The target is a DNA-binding protein from Actinomycetes.

Target sequence: MAYGTVKFFKPEKGWGAITSPDLPAGCDVWVHFSAIEMDGFRVLEAGDQVEFDYEAAQQDSFRFRVTRVRKV

Starting minibinder sequence: DLNEELKNEVINLYKAFAKEFGIDKVEEFERKATSASIAAQYMYQDLDEKRKIDPRADKYYEELEKIVEKIAQQ

Predicted complex (target, then binder):
């Protein structure tokens, strides 16, 4: 379990990036709306504080992907 | 193509859901469903409401989750 800040989220594409001190330096984590724990439209906004789980993955230029995330 | 195919999978699932639940906004849904991701989001909106009061919605939620996993792999 890690904590971070949403860097950006593209609602039209359904994905974005989270930055976190719990990740290796220079690494952000890729997040798809499918991993967001909320009702209704699953979106994040830049600056949102989040709690998340992640795994090593190859997704575009990212080396990590979110497996579960919620706003805190 | 793949995004269009997945969008159509969501629309078809929504049509079955709407038929079972008596929802008459399929035309509106199709107009708003401009991509696979957006279609899935609008369907989640309706499903999250219905799941609170009707367990019959659970199967449509499970099927949508499968399509969304494919969308996320793009």
């Amino acid at each position: 379990m890690a904590y971070g800040t949403v860097k950006f989220f593209k609602p039209e594409k359904g994905w974005g990036a989270i930055t976190s001190p719990d990740l290796p330096a220079g690494c952000d984590v890729w997040v798809h709306f499918s991993a967001i724990e909320m009702d209704g439209f699953r979106v994040l906004e830049a600056g949102d504080q989040v709690e998340f789980d992640y795994e090593a993955a190859q997704q575009d230029s990212f080396r990590f992907r979110v497996t579960r995330v919620r706003k805190v | 193509d793949l995004n269009e195919e997945l969008k159509n999978e969501v629309i078809n699932l929504y049509k079955a859901f709407a038929k079972e639940f008596g929802i008459d906004k399929v035309e509106e849904f199709e107009r708003k469903a401009t991509s696979a991701s957006i279609a899935a989001q609008y369907m989640y909106q309706d499903l999250d409401e219905k799941r609170k009061i009707d367990p019959r919605a659970d199967k449509y939620y499970e099927e949508l989750e499968k399509i969304v996993e494919k969308i996320a792999q793009q």

All structures and binding effects described here come from computational prediction, not from laboratory measurement.

## Variant 1

The binder's Ala40, in helix 3, changes to Leu, and its terminal Gln74 to Asn. Predicted binding is reduced relative to the starting design, which remains the incumbent. Ala40 rests against target Phe33, while Gln74 only grazes target Gln59. The variant cannot be placed reliably on the target. Leucine may crowd Phe33, but the two changes are not separated.

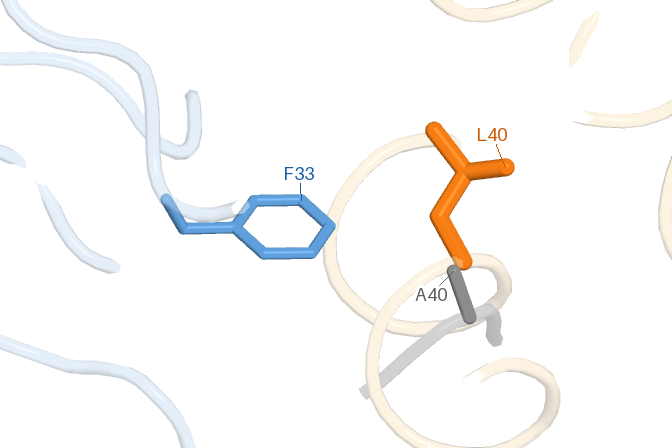
Ala40 to Leu beside target Phe33, with the old side chain in gray, the new one in orange and the target in blue. Dashes in these pictures mark polar contacts in a single prediction; the text follows the consensus of the predictions, so the two can differ.

## Variant 2

Ser37 to Met and Lys52 to Phe in helix 3, with Ala72 to Leu in helix 4, greatly reduce predicted binding. In the incumbent, Ser37 hydrogen-bonds to the backbone of target Lys13, Lys52 forms a salt bridge with target Asp39, and Ala72 touches target His32. No dependable complex emerges, perhaps because bulky nonpolar groups replace small or polar ones.

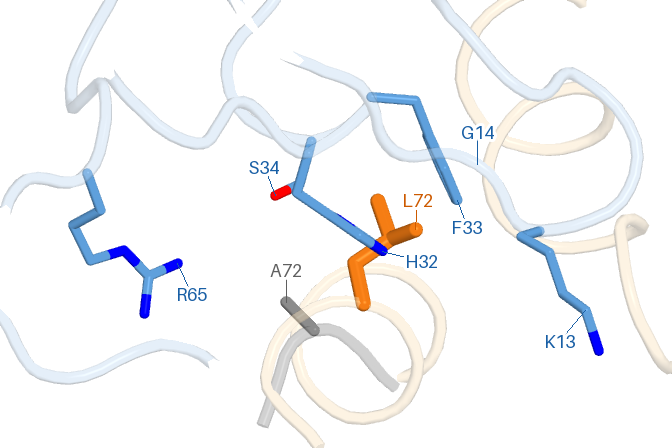
Ala72 to Leu, overlaid on the incumbent's pose, near target His32, Phe33 and Ser34.

## Variant 3

With Ile38 to Trp and Tyr44 to Glu in helix 3, plus Tyr61 to Gln in helix 4, predicted binding is reduced. Ile38 is peripheral, but Tyr44 lies against target Phe33 and Arg42, and Tyr61 hydrogen-bonds to that arginine. Losing both tyrosines could leave it poorly supported, although the new arrangement is too uncertain to tell.

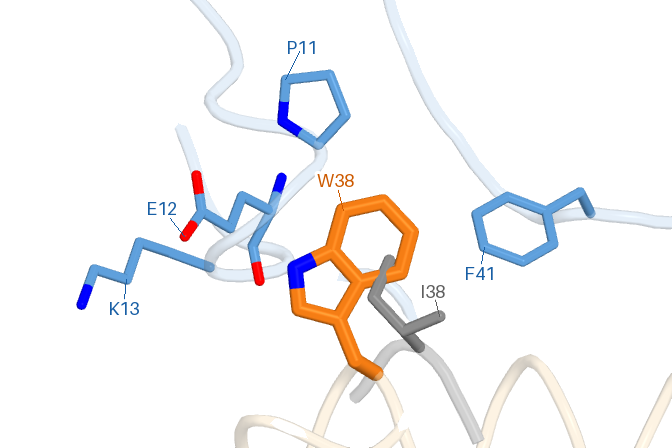
Ile38 to Trp, with target Pro11, Glu12, Lys13 and Phe41.

## Variant 4

Helix 4 takes two changes, Tyr61 to Ile and Val68 to Lys, and predicted binding is sharply reduced. No clear binding mode remains. Isoleucine cannot make the tyrosine's hydrogen bond to target Arg42, and lysine may bury a charge where valine fits against target Phe33 and Ser34. Either could be responsible.

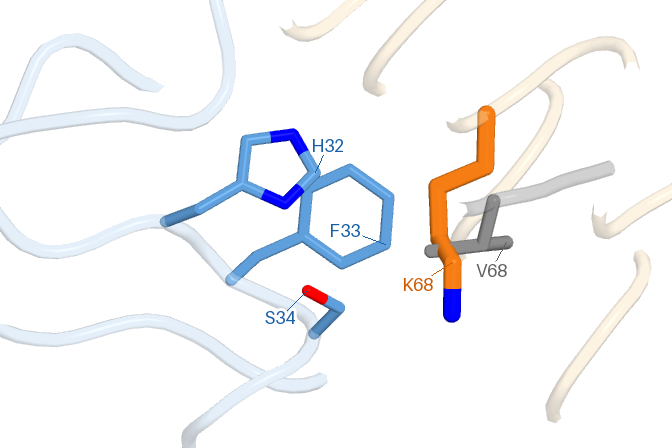
Val68 to Lys, with target His32, Phe33 and Ser34.

## Variant 5

Changing only Tyr44 to Arg reduces predicted binding and leaves the binder's placement uncertain. In this background, a flexible, positive side chain seems a poor substitute for the ring that meets target Phe33 and Arg42, possibly because the two arginines repel.

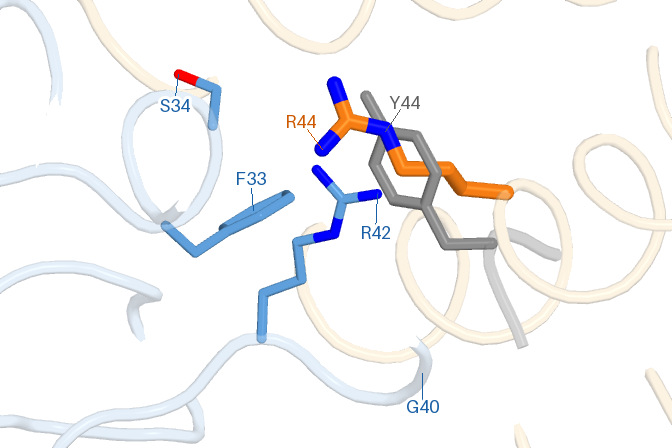
Tyr44 to Arg, with target Phe33, Gly40 and Arg42.

## Variant 6

Gln41 to Asp in helix 3 accompanies Ile71 to Leu in helix 4. Predicted binding is greatly reduced. Gln41 nestles among target Phe33, Phe41 and Arg42 and hydrogen-bonds to the Arg42 backbone, whereas Ile71 only skims target His32. The variant yields no trustworthy complex. A carboxylate in these aromatic surroundings is a plausible cause, though it is not tested alone.

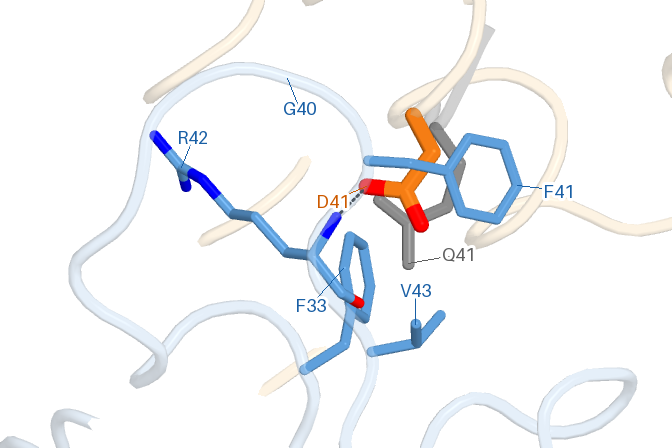
Gln41 to Asp among target Phe33, Phe41 and Arg42.

## Variant 7

The single change Ser37 to Val improves predicted binding. The hydrogen bond to the backbone of target Lys13 disappears, but valine packs against that residue and keeps the contact with target Phe33. Compact nonpolar packing appears to be worth more here than the hydroxyl's bond. This variant becomes the incumbent.

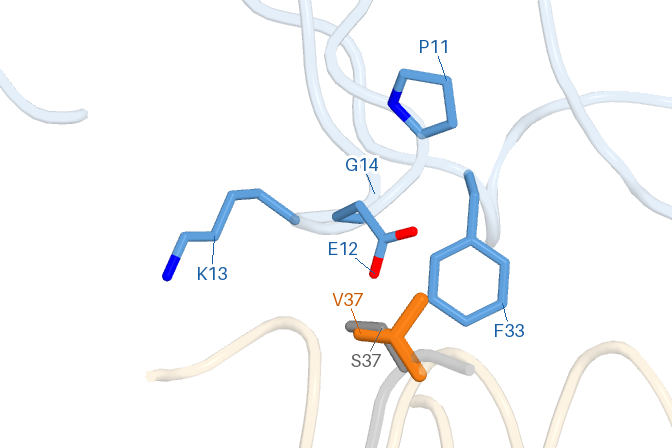
Ser37 to Val, with target Lys13, Gly14 and Phe33.

## Variant 8

When Val37 to Tyr is combined with Ala40 to Val, predicted binding is reduced. Both positions still touch target Phe33. Tyrosine trades the contact with target Lys13 for Pro11 and Gly14, adding a hydrogen bond to the Pro11 backbone. However, binder Gln41 loses its contact with Phe33, suggesting that the added bulk disturbs neighboring packing.

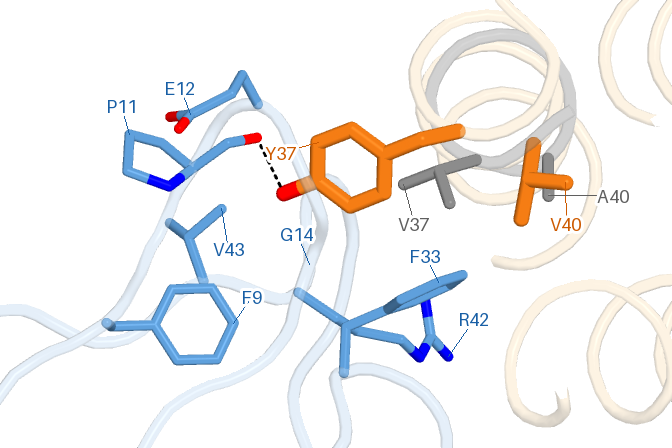
Val37 to Tyr and Ala40 to Val, with target Pro11, Gly14 and Phe33.

## Variant 9

When Gln41 to Asn is paired with Tyr44 to Arg, predicted binding is improved. The shorter amide keeps glutamine's contacts. Arg44 gives up target Phe33 but hydrogen-bonds to the backbones of target Met38 and Gly40, and lies against target Arg42 despite their like charges. Binder Thr34, Ser35 and Ile38 gain contacts with target Glu12, while binder Asp48 loses its salt bridge to Arg42 and its packing with target Asp39.

Arg44 was unfavorable in variant 5, so its effect may depend on Asn41, Val37 or both. The two changes pass into the new incumbent.

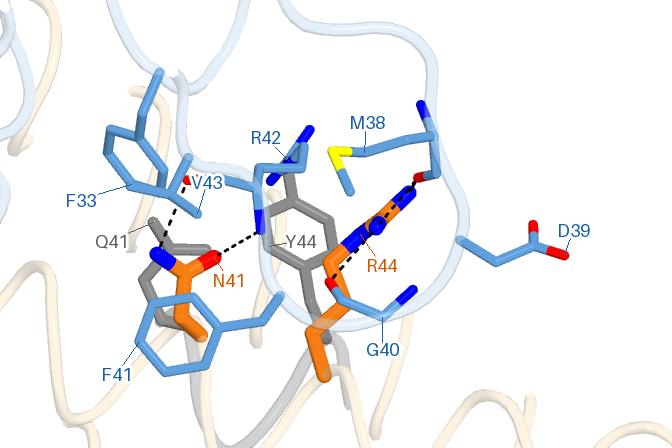
Gln41 to Asn and Tyr44 to Arg, with target Phe33, Met38, Gly40, Phe41 and Arg42.

## Variant 10

Glu65 to Asp, in helix 4, reduces predicted binding. Glutamate forms a salt bridge with target Arg42, whereas aspartate makes no lasting contact with the target. The charge is the same, so the likely problem is reach: aspartate is one methylene shorter.

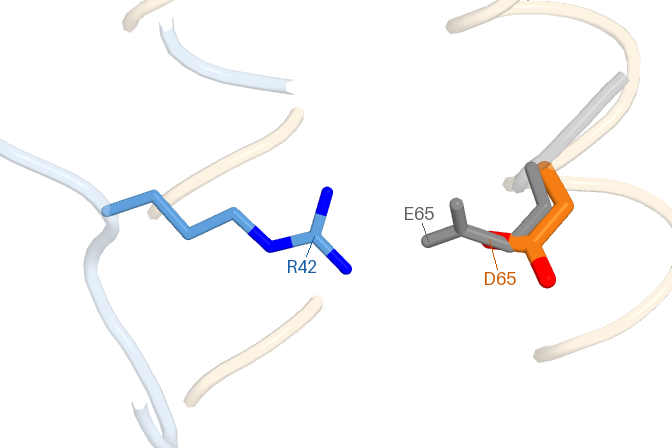
Glu65 to Asp, with target Arg42.

## Variant 11

Thr34 to Ser, in the loop before helix 3, joins Tyr42 to Leu and Asp48 to His within that helix. Predicted binding is improved, and this becomes the incumbent. Binder Ser34 preserves the hydrogen bond to target Glu12, and Leu42 still meets target Phe41. His48 lacks aspartate's hydrogen bond to the backbone of target Gly40 but rests against target Asp39, and binder Arg44 replaces Gln45 in packing against Gly40. Removing a negative charge beside Asp39 may relieve repulsion, though no change can be credited individually.

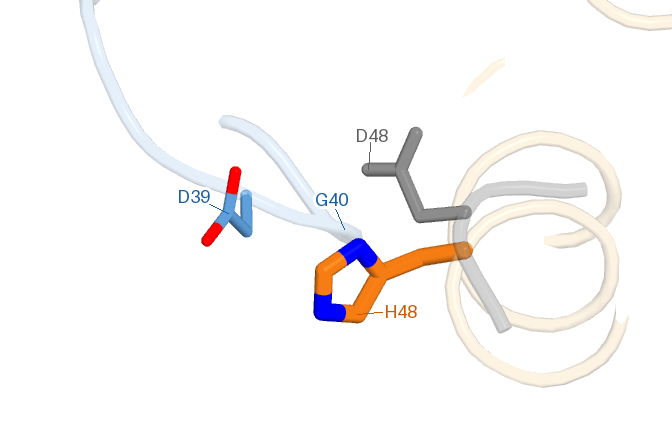
Asp48 to His, with target Asp39 and Gly40.

## Variant 12

After Asn41 to Thr and Glu65 to Phe, predicted binding is greatly reduced, with no reliable docking arrangement. Both original residues hold target Arg42, one by its backbone and the other by its charge. Phenylalanine cannot form the salt bridge, and threonine may not reproduce the amide's hydrogen bond.

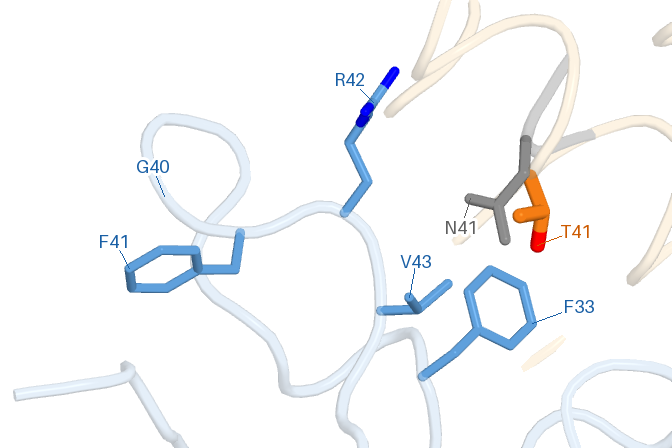
Asn41 to Thr, with target Phe33, Phe41 and Arg42.

## Variant 13

On its own, Asn41 to Val sharply reduces predicted binding, and the complex becomes ill-defined. Valine might seem suited to target Phe33 and Phe41, but its side chain cannot hydrogen-bond to the backbone of target Arg42. Nonpolar character is apparently not enough here.

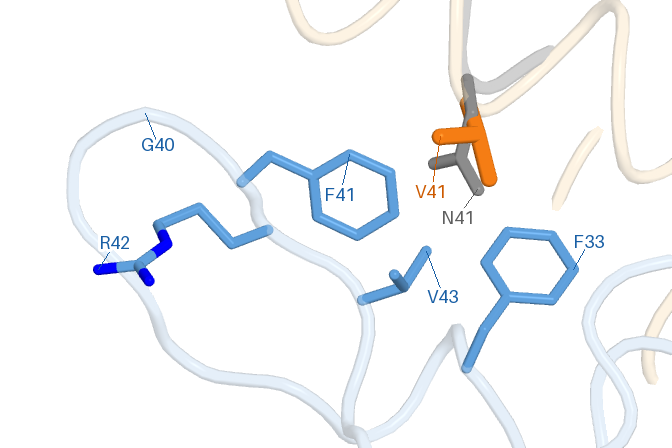
Asn41 to Val, with target Phe33, Phe41 and Arg42.

## Variant 14

Helix 3 receives Ala40 to Met, Gln45 to Ile and His48 to Tyr. The result is a large reduction in predicted binding. In the incumbent, Ala40 only brushes target Phe33, Gln45 lightly meets target Gly40 and Phe41, and His48 lies against target Asp39. Added bulk could keep the helix from seating, but without a credible model of the complex the cause stays unresolved.

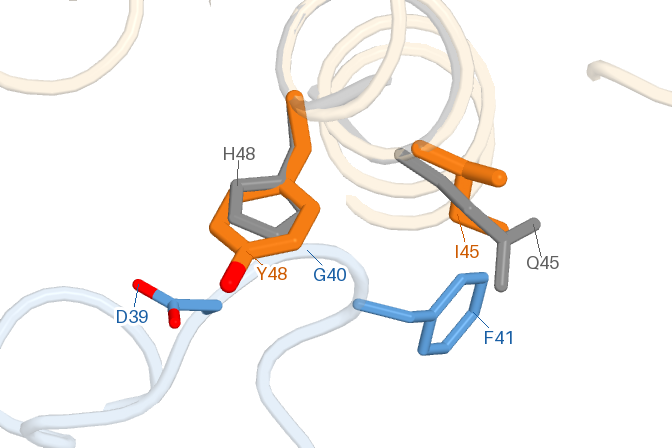
His48 to Tyr and Gln45 to Ile, overlaid on the incumbent's pose, with target Asp39, Gly40 and Phe41.

## Variant 15

Ala40 to Leu, now made alone, reduces predicted binding. Like alanine, leucine makes only glancing contact with target Phe33, and binder Asn41 no longer packs against that ring. This echoes variant 8 and suggests that a small residue at binder position 40 lets its neighbor approach the target.

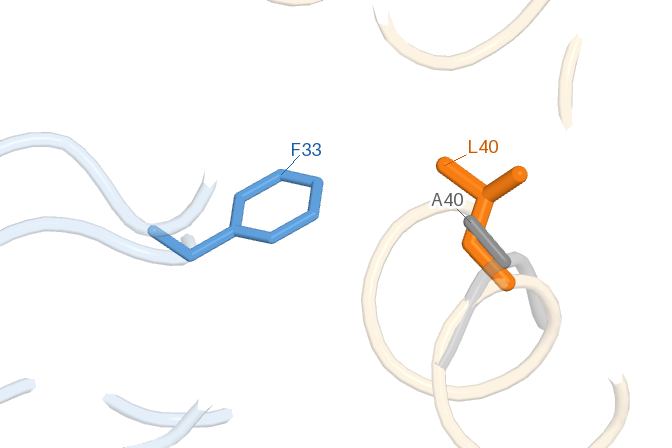
Ala40 to Leu beside target Phe33.

## Variant 16

With Ile71 to Lys in helix 4, predicted binding is reduced. In this incumbent, isoleucine sits against target Phe33, whereas lysine leaves the ring and merely grazes target His32. The lost hydrophobic contact probably explains the decline.

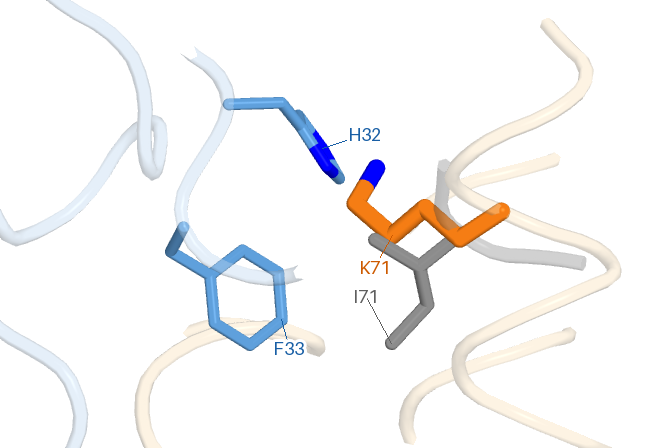
Ile71 to Lys, with target His32 and Phe33.

## Variant 17

Changing Asn41 to His greatly reduces predicted binding, and the binder finds no well-defined position. Histidine can form hydrogen bonds, but its ring may not fit among target Phe33, Phe41 and Arg42 as the amide does. Shape seems to matter along with polarity.

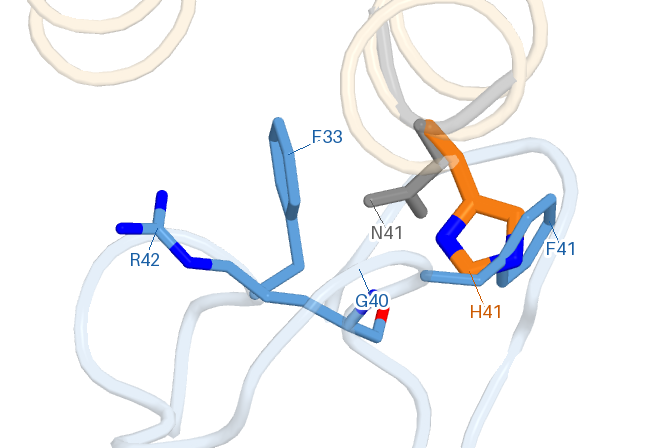
Asn41 to His, overlaid on the incumbent's pose, with target Phe33, Phe41 and Arg42.

## Variant 18

Ser35 to Ala in the binder's loop comes with Val37 to Lys. Predicted binding is strongly reduced, and the new contacts cannot be assigned. Alanine lacks a hydroxyl for bonding to the backbone of target Glu12, while lysine brings length and charge to where valine meets target Lys13, Gly14 and Phe33. Both may contribute.

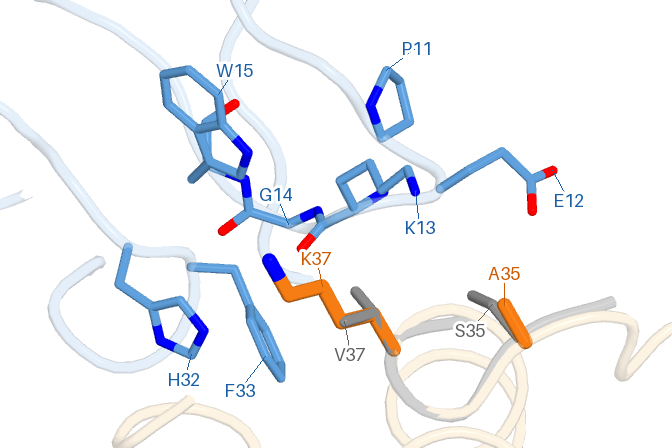
Val37 to Lys and Ser35 to Ala, overlaid on the incumbent's pose, with target Glu12, Lys13, Gly14 and Phe33.

## Variant 19

Ile38 to His, in helix 3, greatly reduces predicted binding. Isoleucine leans on target Glu12, while histidine contacts target Phe41 instead. This may loosen the hold on the Glu12 loop, although the contacts alone do not explain so large an effect.

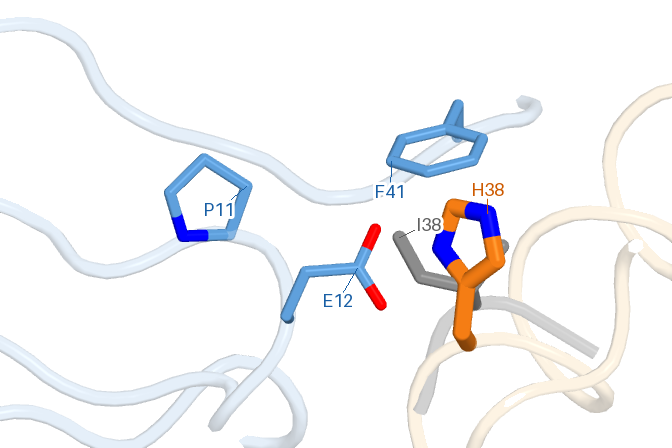
Ile38 to His, with target Pro11, Glu12 and Phe41.

## The final design

The best design is variant 11, whose predicted binding is greatly improved over the start and whose interface is modelled with confidence. It carries Thr34 to Ser, Ser37 to Val, Gln41 to Asn, Tyr42 to Leu, Tyr44 to Arg and Asp48 to His.

Final sequence: DLNEELKNEVINLYKAFAKEFGIDKVEEFERKASSAVIAANLMRQDLHEKRKIDPRADKYYEELEKIVEKIAQQ

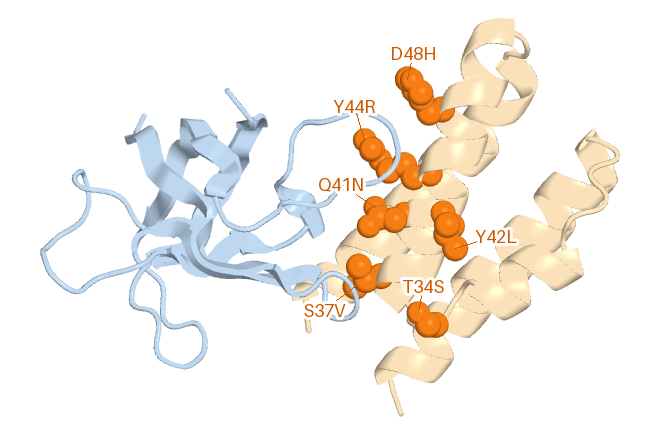
The final complex, with the target in pale blue, the binder in pale orange and the side chains that differ from the start as orange spheres.

The predictions favor a binder that surrounds target Phe33 with aliphatic side chains, here Val37, Val68 and Ile71, while keeping position 40 small. Binder position 41 is best filled by a neutral amide that fits beside target Phe33 and Phe41 and hydrogen-bonds to the backbone of target Arg42. Binder Glu65 supplies an acid long enough to reach that arginine's charge.

Around this center, binder Ser34, Ser35 and Ile38 hold target Glu12 through hydrogen bonds and packing, and Leu42 covers target Phe41. Binder Arg44 bonds to the backbone of target Met38 and Gly40, but is favored only in designs that also carry Val37 and Asn41. Opposite target Asp39, the preferred design has histidine in place of an acid, though that change is never isolated.

The predictions argue against enlarging binder position 40, replacing the amide at 41, shortening the acid at 65, or placing histidine at 38 or lysine at 71. Less directly, since the evidence comes from combined changes, they also disfavor long or bulky residues at 37 and lysine at 68.